A phenylalanine sits in a loop between helices of our target, a DUF3848 domain-containing protein from Ruthenibacterium, amid a mix of nonpolar and charged side chains. What should a 77-residue minibinder offer such a surface?

Target: MNNTERLIGKMNDELAAFVAGLERLPVQDVIEKAGEIAVKTDMALLVEEAFLGPKETKALLAMHTPLEYLYQEYLLSTPI

Starting binder: MKTAEEKIVEIAEQLLDRAEELEESDSDDEDDILEIVIIKILISILFRMLKRNGEAGGIEERSIDLMERYKKRRRRR

Folding the sequences together gives this model.
Amino acid sequence: MNNTERLIGKMNDELAAFVAGLERLPVQDVIEKAGEIAVKTDMALLVEEAFLGPKETKALLAMHTPLEYLYQEYLLSTPI
Amino acid sequence: MKTAEEKIVEIAEQLLDRAEELEESDSDDEDDILEIVIIKILISILFRMLKRNGEAGGIEERSIDLMERYKKRRRRR
């Protein structure tokens, strides 16, 4: 199985878990996370478009939460 | 004076140069590998911005050349 496909699946699973966790929150708290939801959804797509090399894909797969890592790096790189 | 598109192309070009430098070193250092990851994500964001502008007024030749350079490097591996 392609490691790139495994990474994309892992990140999509992480996104689904994040969204599922929001179901426990009051609606007002969920609204406050709308920006994070939008960015994390984009991150899964951007990883697919980035065409990461084998070492890069393995490094992200080794992480517990690669989507959260990329989100934090995104915040540092693109002020909103 | 530089336009927003010219600034975006300039940044993407510098990022691609840095990524190529790191890839040529063939480092197994996790920090170097993750720097390449972040650079490639940033380049993808910048390309999306350039494509969005292209829909409104056409993509400049420099932008097209940069995207083709990126595609060529990844296909060689």
């Amino acid at each position: 199985m392609n490691n790139t496909e495994r990474l994309i699946g892992k990140m999509n699973d992480e996104l689904a878990a994040f969204v599922a966790g929001l179901e426990r929150l009051p609606v007002q708290d969920v609204i406050e996370k709308a920006g994070e939801i939008a960015v994390k959804t984009d991150m899964a797509l951007l990883v697919e478009e980035a065409f990461l090399g084998p070492k890069e894909t393995k490094a992200l797969l080794a992480m517990h939460t690669p989507l959260e890592y990329l989100y934090q790096e995104y915040l540092l790189s693109t002020p909103i | 004076m530089k336009t927003a598109e010219e600034k975006i192309v300039e940044i993407a070009e510098q990022l691609l140069d840095r990524a190529e430098e790191l890839e040529e070193s063939d480092s197994d250092d996790e920090d170097d590998i993750l720097e390449i990851v972040i650079i490639k994500i940033l380049i993808s964001i910048l390309f999306r911005m350039l494509k969005r502008n292209g829909e409104a007024g056409g993509i400049e030749e420099r932008s097209i050349d940069l995207m083709e350079r990126y595609k060529k490097r990844r296909r060689r591996r």

All structures and binding effects here are computed estimates that experiments would have to confirm. Each trial makes substitutions in the parent sequence, meaning the best binder so far, and only improvements carry forward.

Q: What is the predicted binding consequence of I36T+L42I?

A: None. Threonine 36 largely withdraws from target E56, while residue 42 keeps target S77 and adds Y74. Loss and gain may cancel.

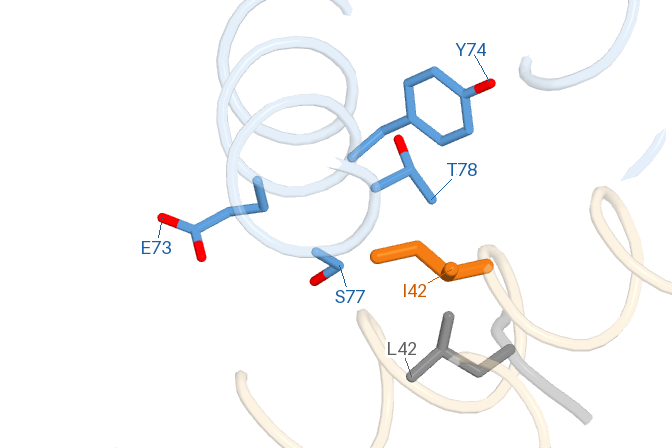
L42I by target Y74 and S77, with the old side chain gray, the new orange and target residues blue. Throughout, dashed lines are the polar contacts of just the one model drawn; only those that persist from model to model count as bonds in the text.

Q: If we make E23L+I41L, does predicted binding suffer?

A: Yes, severely, and no reliable pose emerges. E23L removes a negative charge near target E56, which looks helpful. But binder I41 nestles against target M43, L46 and V47, where leucine's different branching may fit poorly.

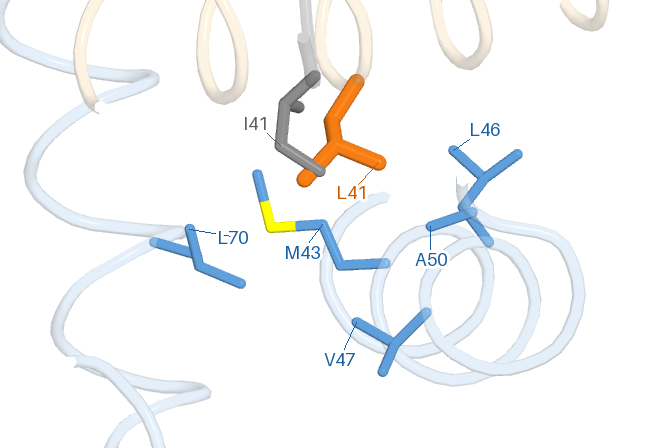
I41L among target M43, L46 and V47.

Q: Is V37I+S44M deleterious to binding?

A: No, it is predicted to be neutral. Residue 37 still meets target E56 and L60. Methionine 44 rests on target A50, which serine only grazes, while binder L34 loses target M63.

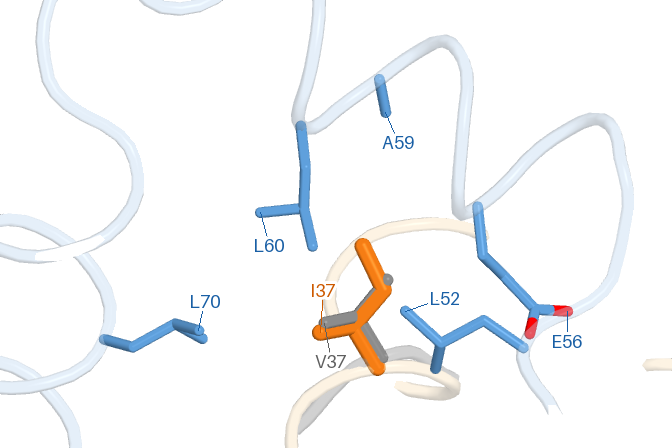
V37I near target E56 and L60.

Q: Is the L34V+S44H variant a worse binder than the parent sequence?

A: Yes, it is modelled to bind worse, with its placement uncertain. Valine may fall short of target M63 and Y69, which leucine 34 reaches, or histidine may crowd target L46, E49 and A50.

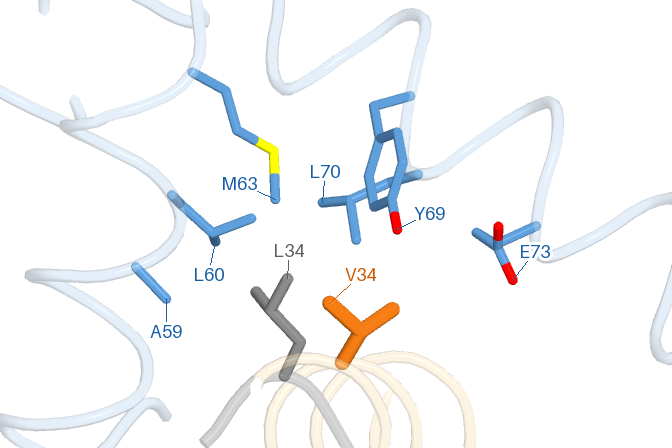
L34V near target M63 and Y69.

Q: Does K40S+Y70K gain or lose affinity?

A: It loses much of its predicted affinity and finds no dependable pose. In the parent sequence, K40 touches target L52 and forms a salt bridge with E56, while binder Y70 hydrogen-bonds to the target's A50 backbone. Losing either anchor could be responsible.

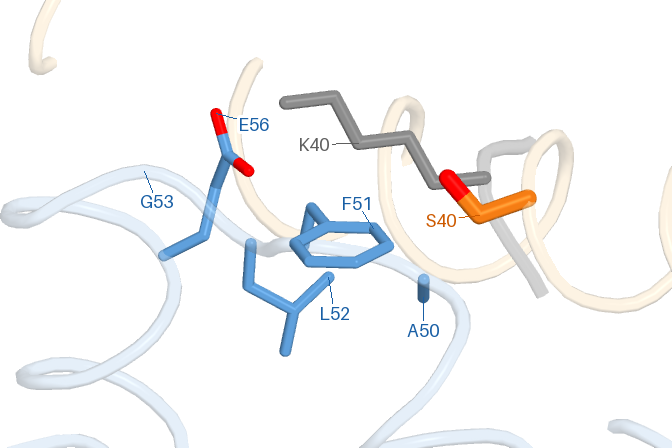
K40S, laid onto the earlier pose, near target L52 and E56.

Q: Does K40R+R48A compromise binding?

A: Yes, greatly, says the prediction, which cannot settle on a pose. Position 40 stays positive, but alanine cannot replace arginine 48's salt bridge to target E49 or its packing against L46. That makes R48A the likelier cause.

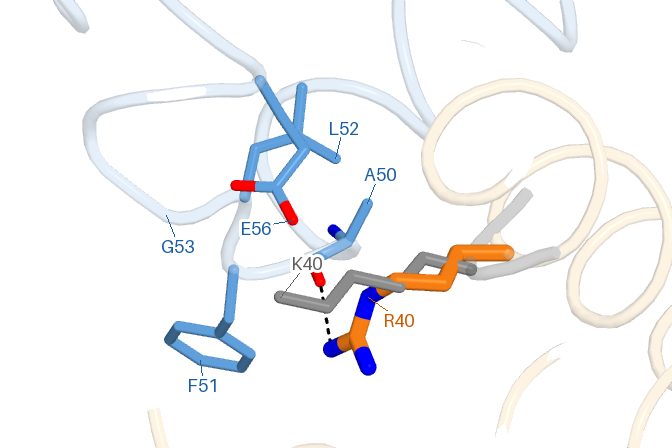
K40R near target A50, L52 and E56.

Q: Which word describes the computed effect of D28V+R74D on binding?

A: Decline. No trustworthy pose remains. Valine cannot keep aspartate 28's salt bridge to target K55, and a short aspartate probably covers target F51, our loop phenylalanine, less well than arginine 74 does.

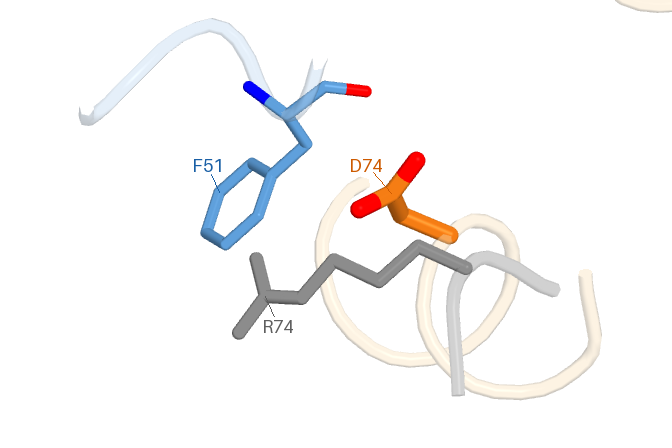
R74D beside target F51.

Q: Would binding suffer with I8K+L42T?

A: No, predicted binding improves greatly, and this becomes the parent sequence. Position 8, previously without a steady partner, reaches target I80, perhaps using lysine's long hydrocarbon stem. Residue 42 moves from target S77 to Y74, and binder I11 gains target T78. Helix 1 seems better engaged, though neither substitution can take sole credit.

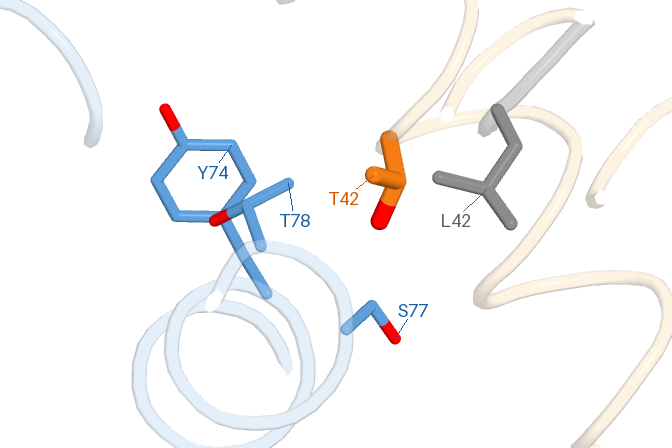
L42T near target Y74, S77 and T78.

Q: Is V37I+R52L deleterious?

A: Yes, it is predicted to be highly so. Residue 37 loses target L52, and binder I11 loses target T78 and I80. V37I is tolerated in its earlier pairing, so suspicion falls on R52L, yet position 52 has no steady target contact to explain it.

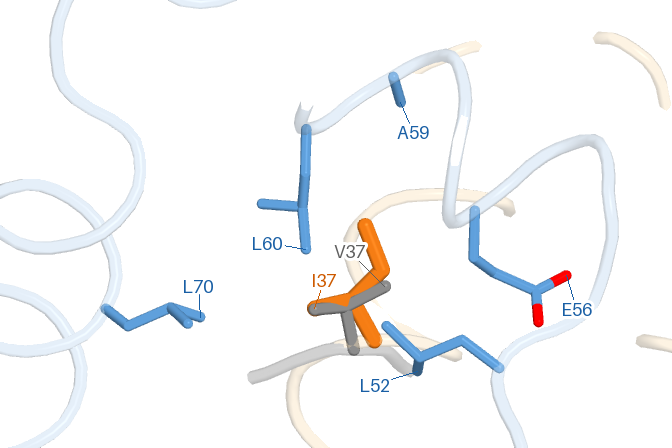
V37I near target L52, E56 and L60.

Q: Does S44M+R74E make a worse binder than the parent sequence?

A: No, it is expected to bind better, and we keep both. Methionine 44 adds target F51 to serine's contact with L46, a natural use of a flexible nonpolar chain. Residue 74 shifts from target F51 to G53 and P54. The added packing apparently outweighs bringing glutamate near the target's negative E56.

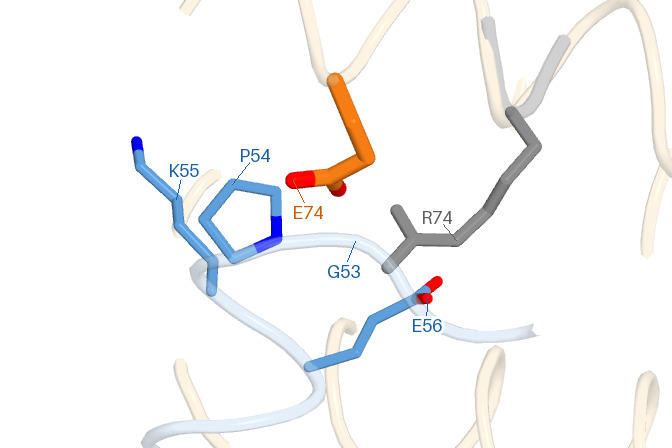
R74E near target G53, P54 and E56, with the old binder laid onto the new pose.

Q: Is affinity gained or lost with I11Q+M44I?

A: Predicted affinity is lost, by a wide margin. Polar glutamine 11 gives up target T78 and I80, and residue 44 trades target F51 for A50. Either loss of packing could matter.

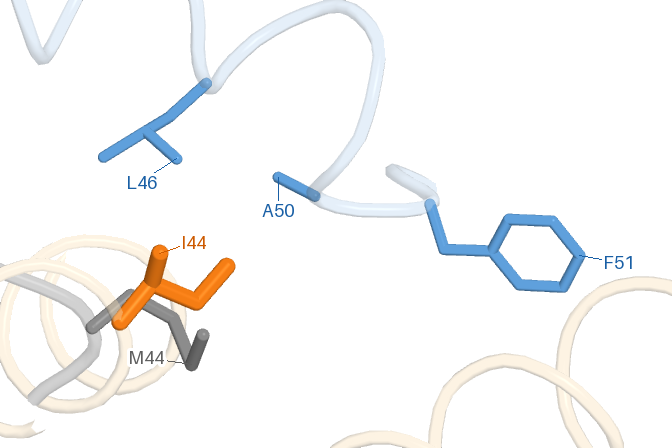
M44I near target L46, A50 and F51.

Q: Does I38V+I45L compromise binding?

A: No, it matches the parent sequence in the prediction. Valine 38 retains target Y69 and E73, while leucine 45 keeps target M43 and Y74 and adds D42 and L46. Touching more residues need not help.

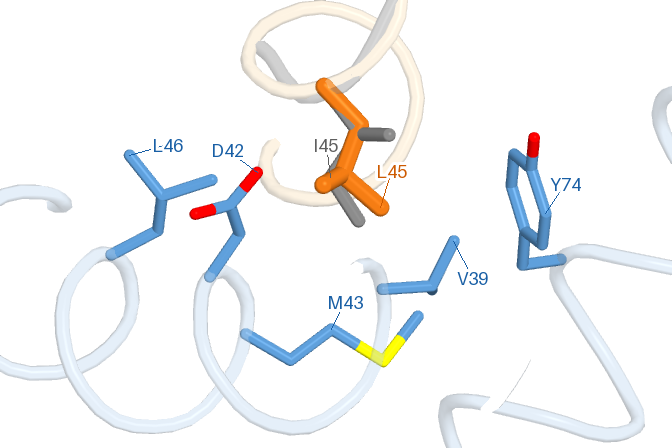
I45L among target D42, M43, L46 and Y74.

Q: What follows for modelled binding from I45T+M67A?

A: Decline, and a steep one. Threonine 45 keeps target Y74 but loses M43, and alanine 67 cannot reach target F51 as methionine does. Both substitutions probably leave nonpolar surface less well covered.

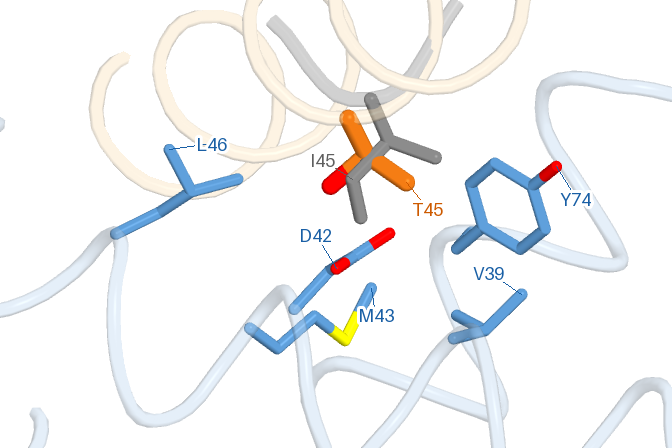
I45T near target M43 and Y74.

Q: If we introduce K7N+I11V, does binding suffer?

A: Yes, predicted binding suffers badly. Position 7 loses only a glancing touch on target I80. Valine 11 lets go of target T78 and I80 and merely brushes S77, suggesting that isoleucine's extra carbon matters.

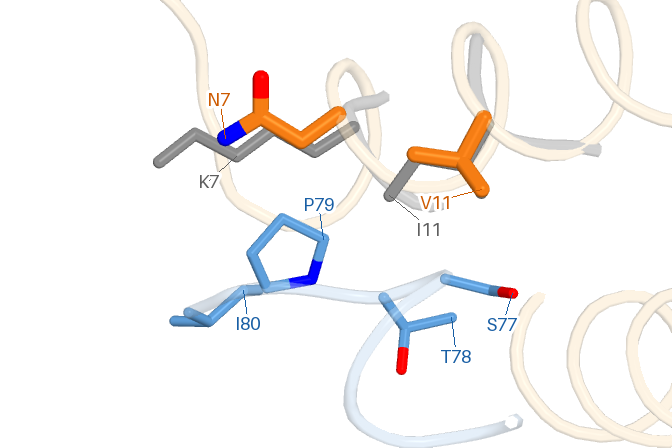
I11V and K7N near target S77, T78 and I80.

Q: Is D31G+K40R deleterious to binding?

A: No, it is computed to be advantageous, and both carry forward. Residue 40 exchanges its contacts with target F51 and E56, salt bridge included, for a hydrogen bond to the A50 backbone. Position 31 has no steady partner before or after, though binder E30, L34 and I41 gain packing. These contacts leave the cause unclear, but the result strengthens our suspicion of R48A in the earlier pairing.

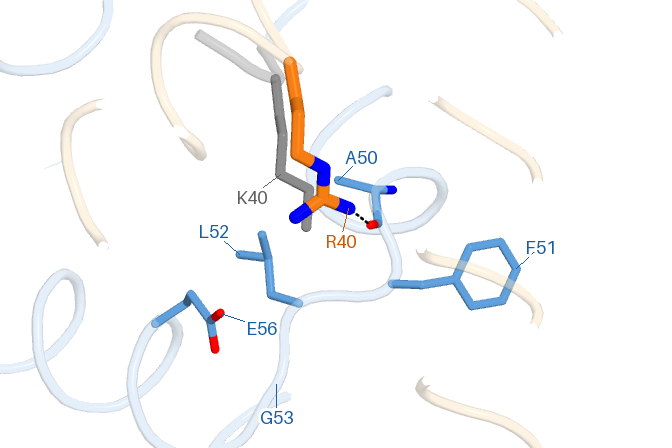
K40R near target A50, F51 and E56.

Q: Does I38A+I45V gain or lose affinity against the parent sequence?

A: It loses predicted affinity. Alanine 38 keeps target E73 but drops Y69, whereas valine 45 holds target M43 and Y74 and adds L46. Trimming both side chains may loosen the fit.

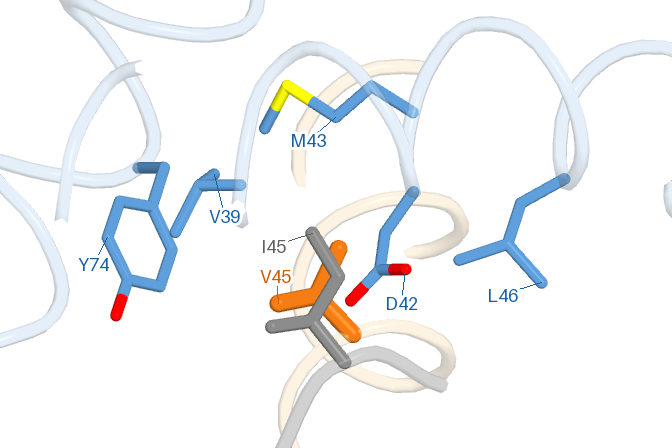
I45V near target M43, L46 and Y74.

Q: Is binding compromised by Y70N+E74M?

A: No, modelled binding is about equal. Asparagine 70 hydrogen-bonds to the backbone of target F51, a residue tyrosine only skims, and methionine 74 adds target G53. Binder R40 swaps its bond to target A50 for a salt bridge with E56, so the exchanges may balance.

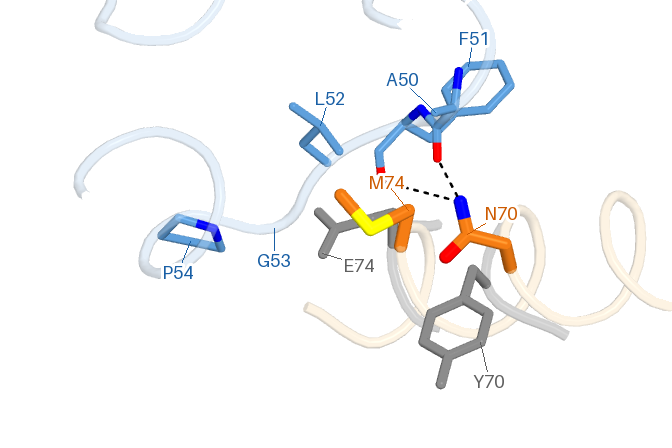
E74M and Y70N along target F51, L52 and G53.

The best design overall carries I8K+D31G+K40R+L42T+S44M+R74E and is predicted to bind far better than the start, with a confidently modelled interface.

Its sequence: MKTAEEKKVEIAEQLLDRAEELEESDSDDEGDILEIVIIRITIMILFRMLKRNGEAGGIEERSIDLMERYKKRERRR

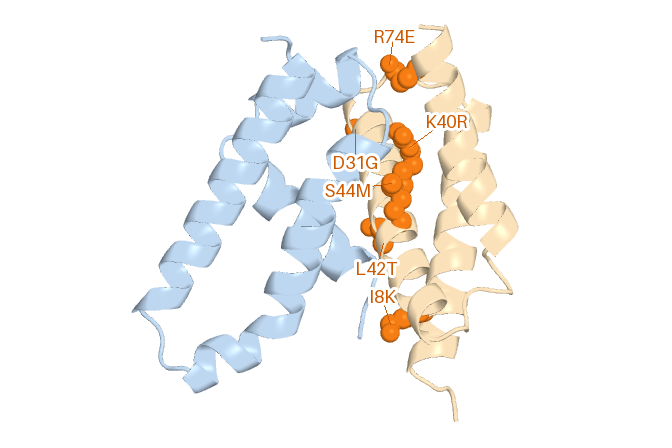
The final complex, target pale blue and binder pale orange, with side chains that differ from the start as orange spheres.

So what does this target want? The predictions favor a largely nonpolar face on binder helix 2: L34 against target A59, L60 and M63, V37 against target L52, isoleucine or valine at 38 against target Y69, and I41 with isoleucine or leucine at 45 against target M43. On helix 1, they favor isoleucine at 11 beside target T78.

Around that core, they favor binder T42 on target Y74, M44 on target L46, R40 at the target's A50 backbone and E74 on target F51, although each arrives with a second substitution. Binder D28 and R48 supply salt bridges, in the final model to target K55 and D42 respectively.

The paired trials suggest avoiding shorter or polar residues at binder position 11, threonine at 45, and very short side chains at 38, 40, 48 and 67. Above all, the predictions favor enough reach to keep the target's nonpolar patches covered.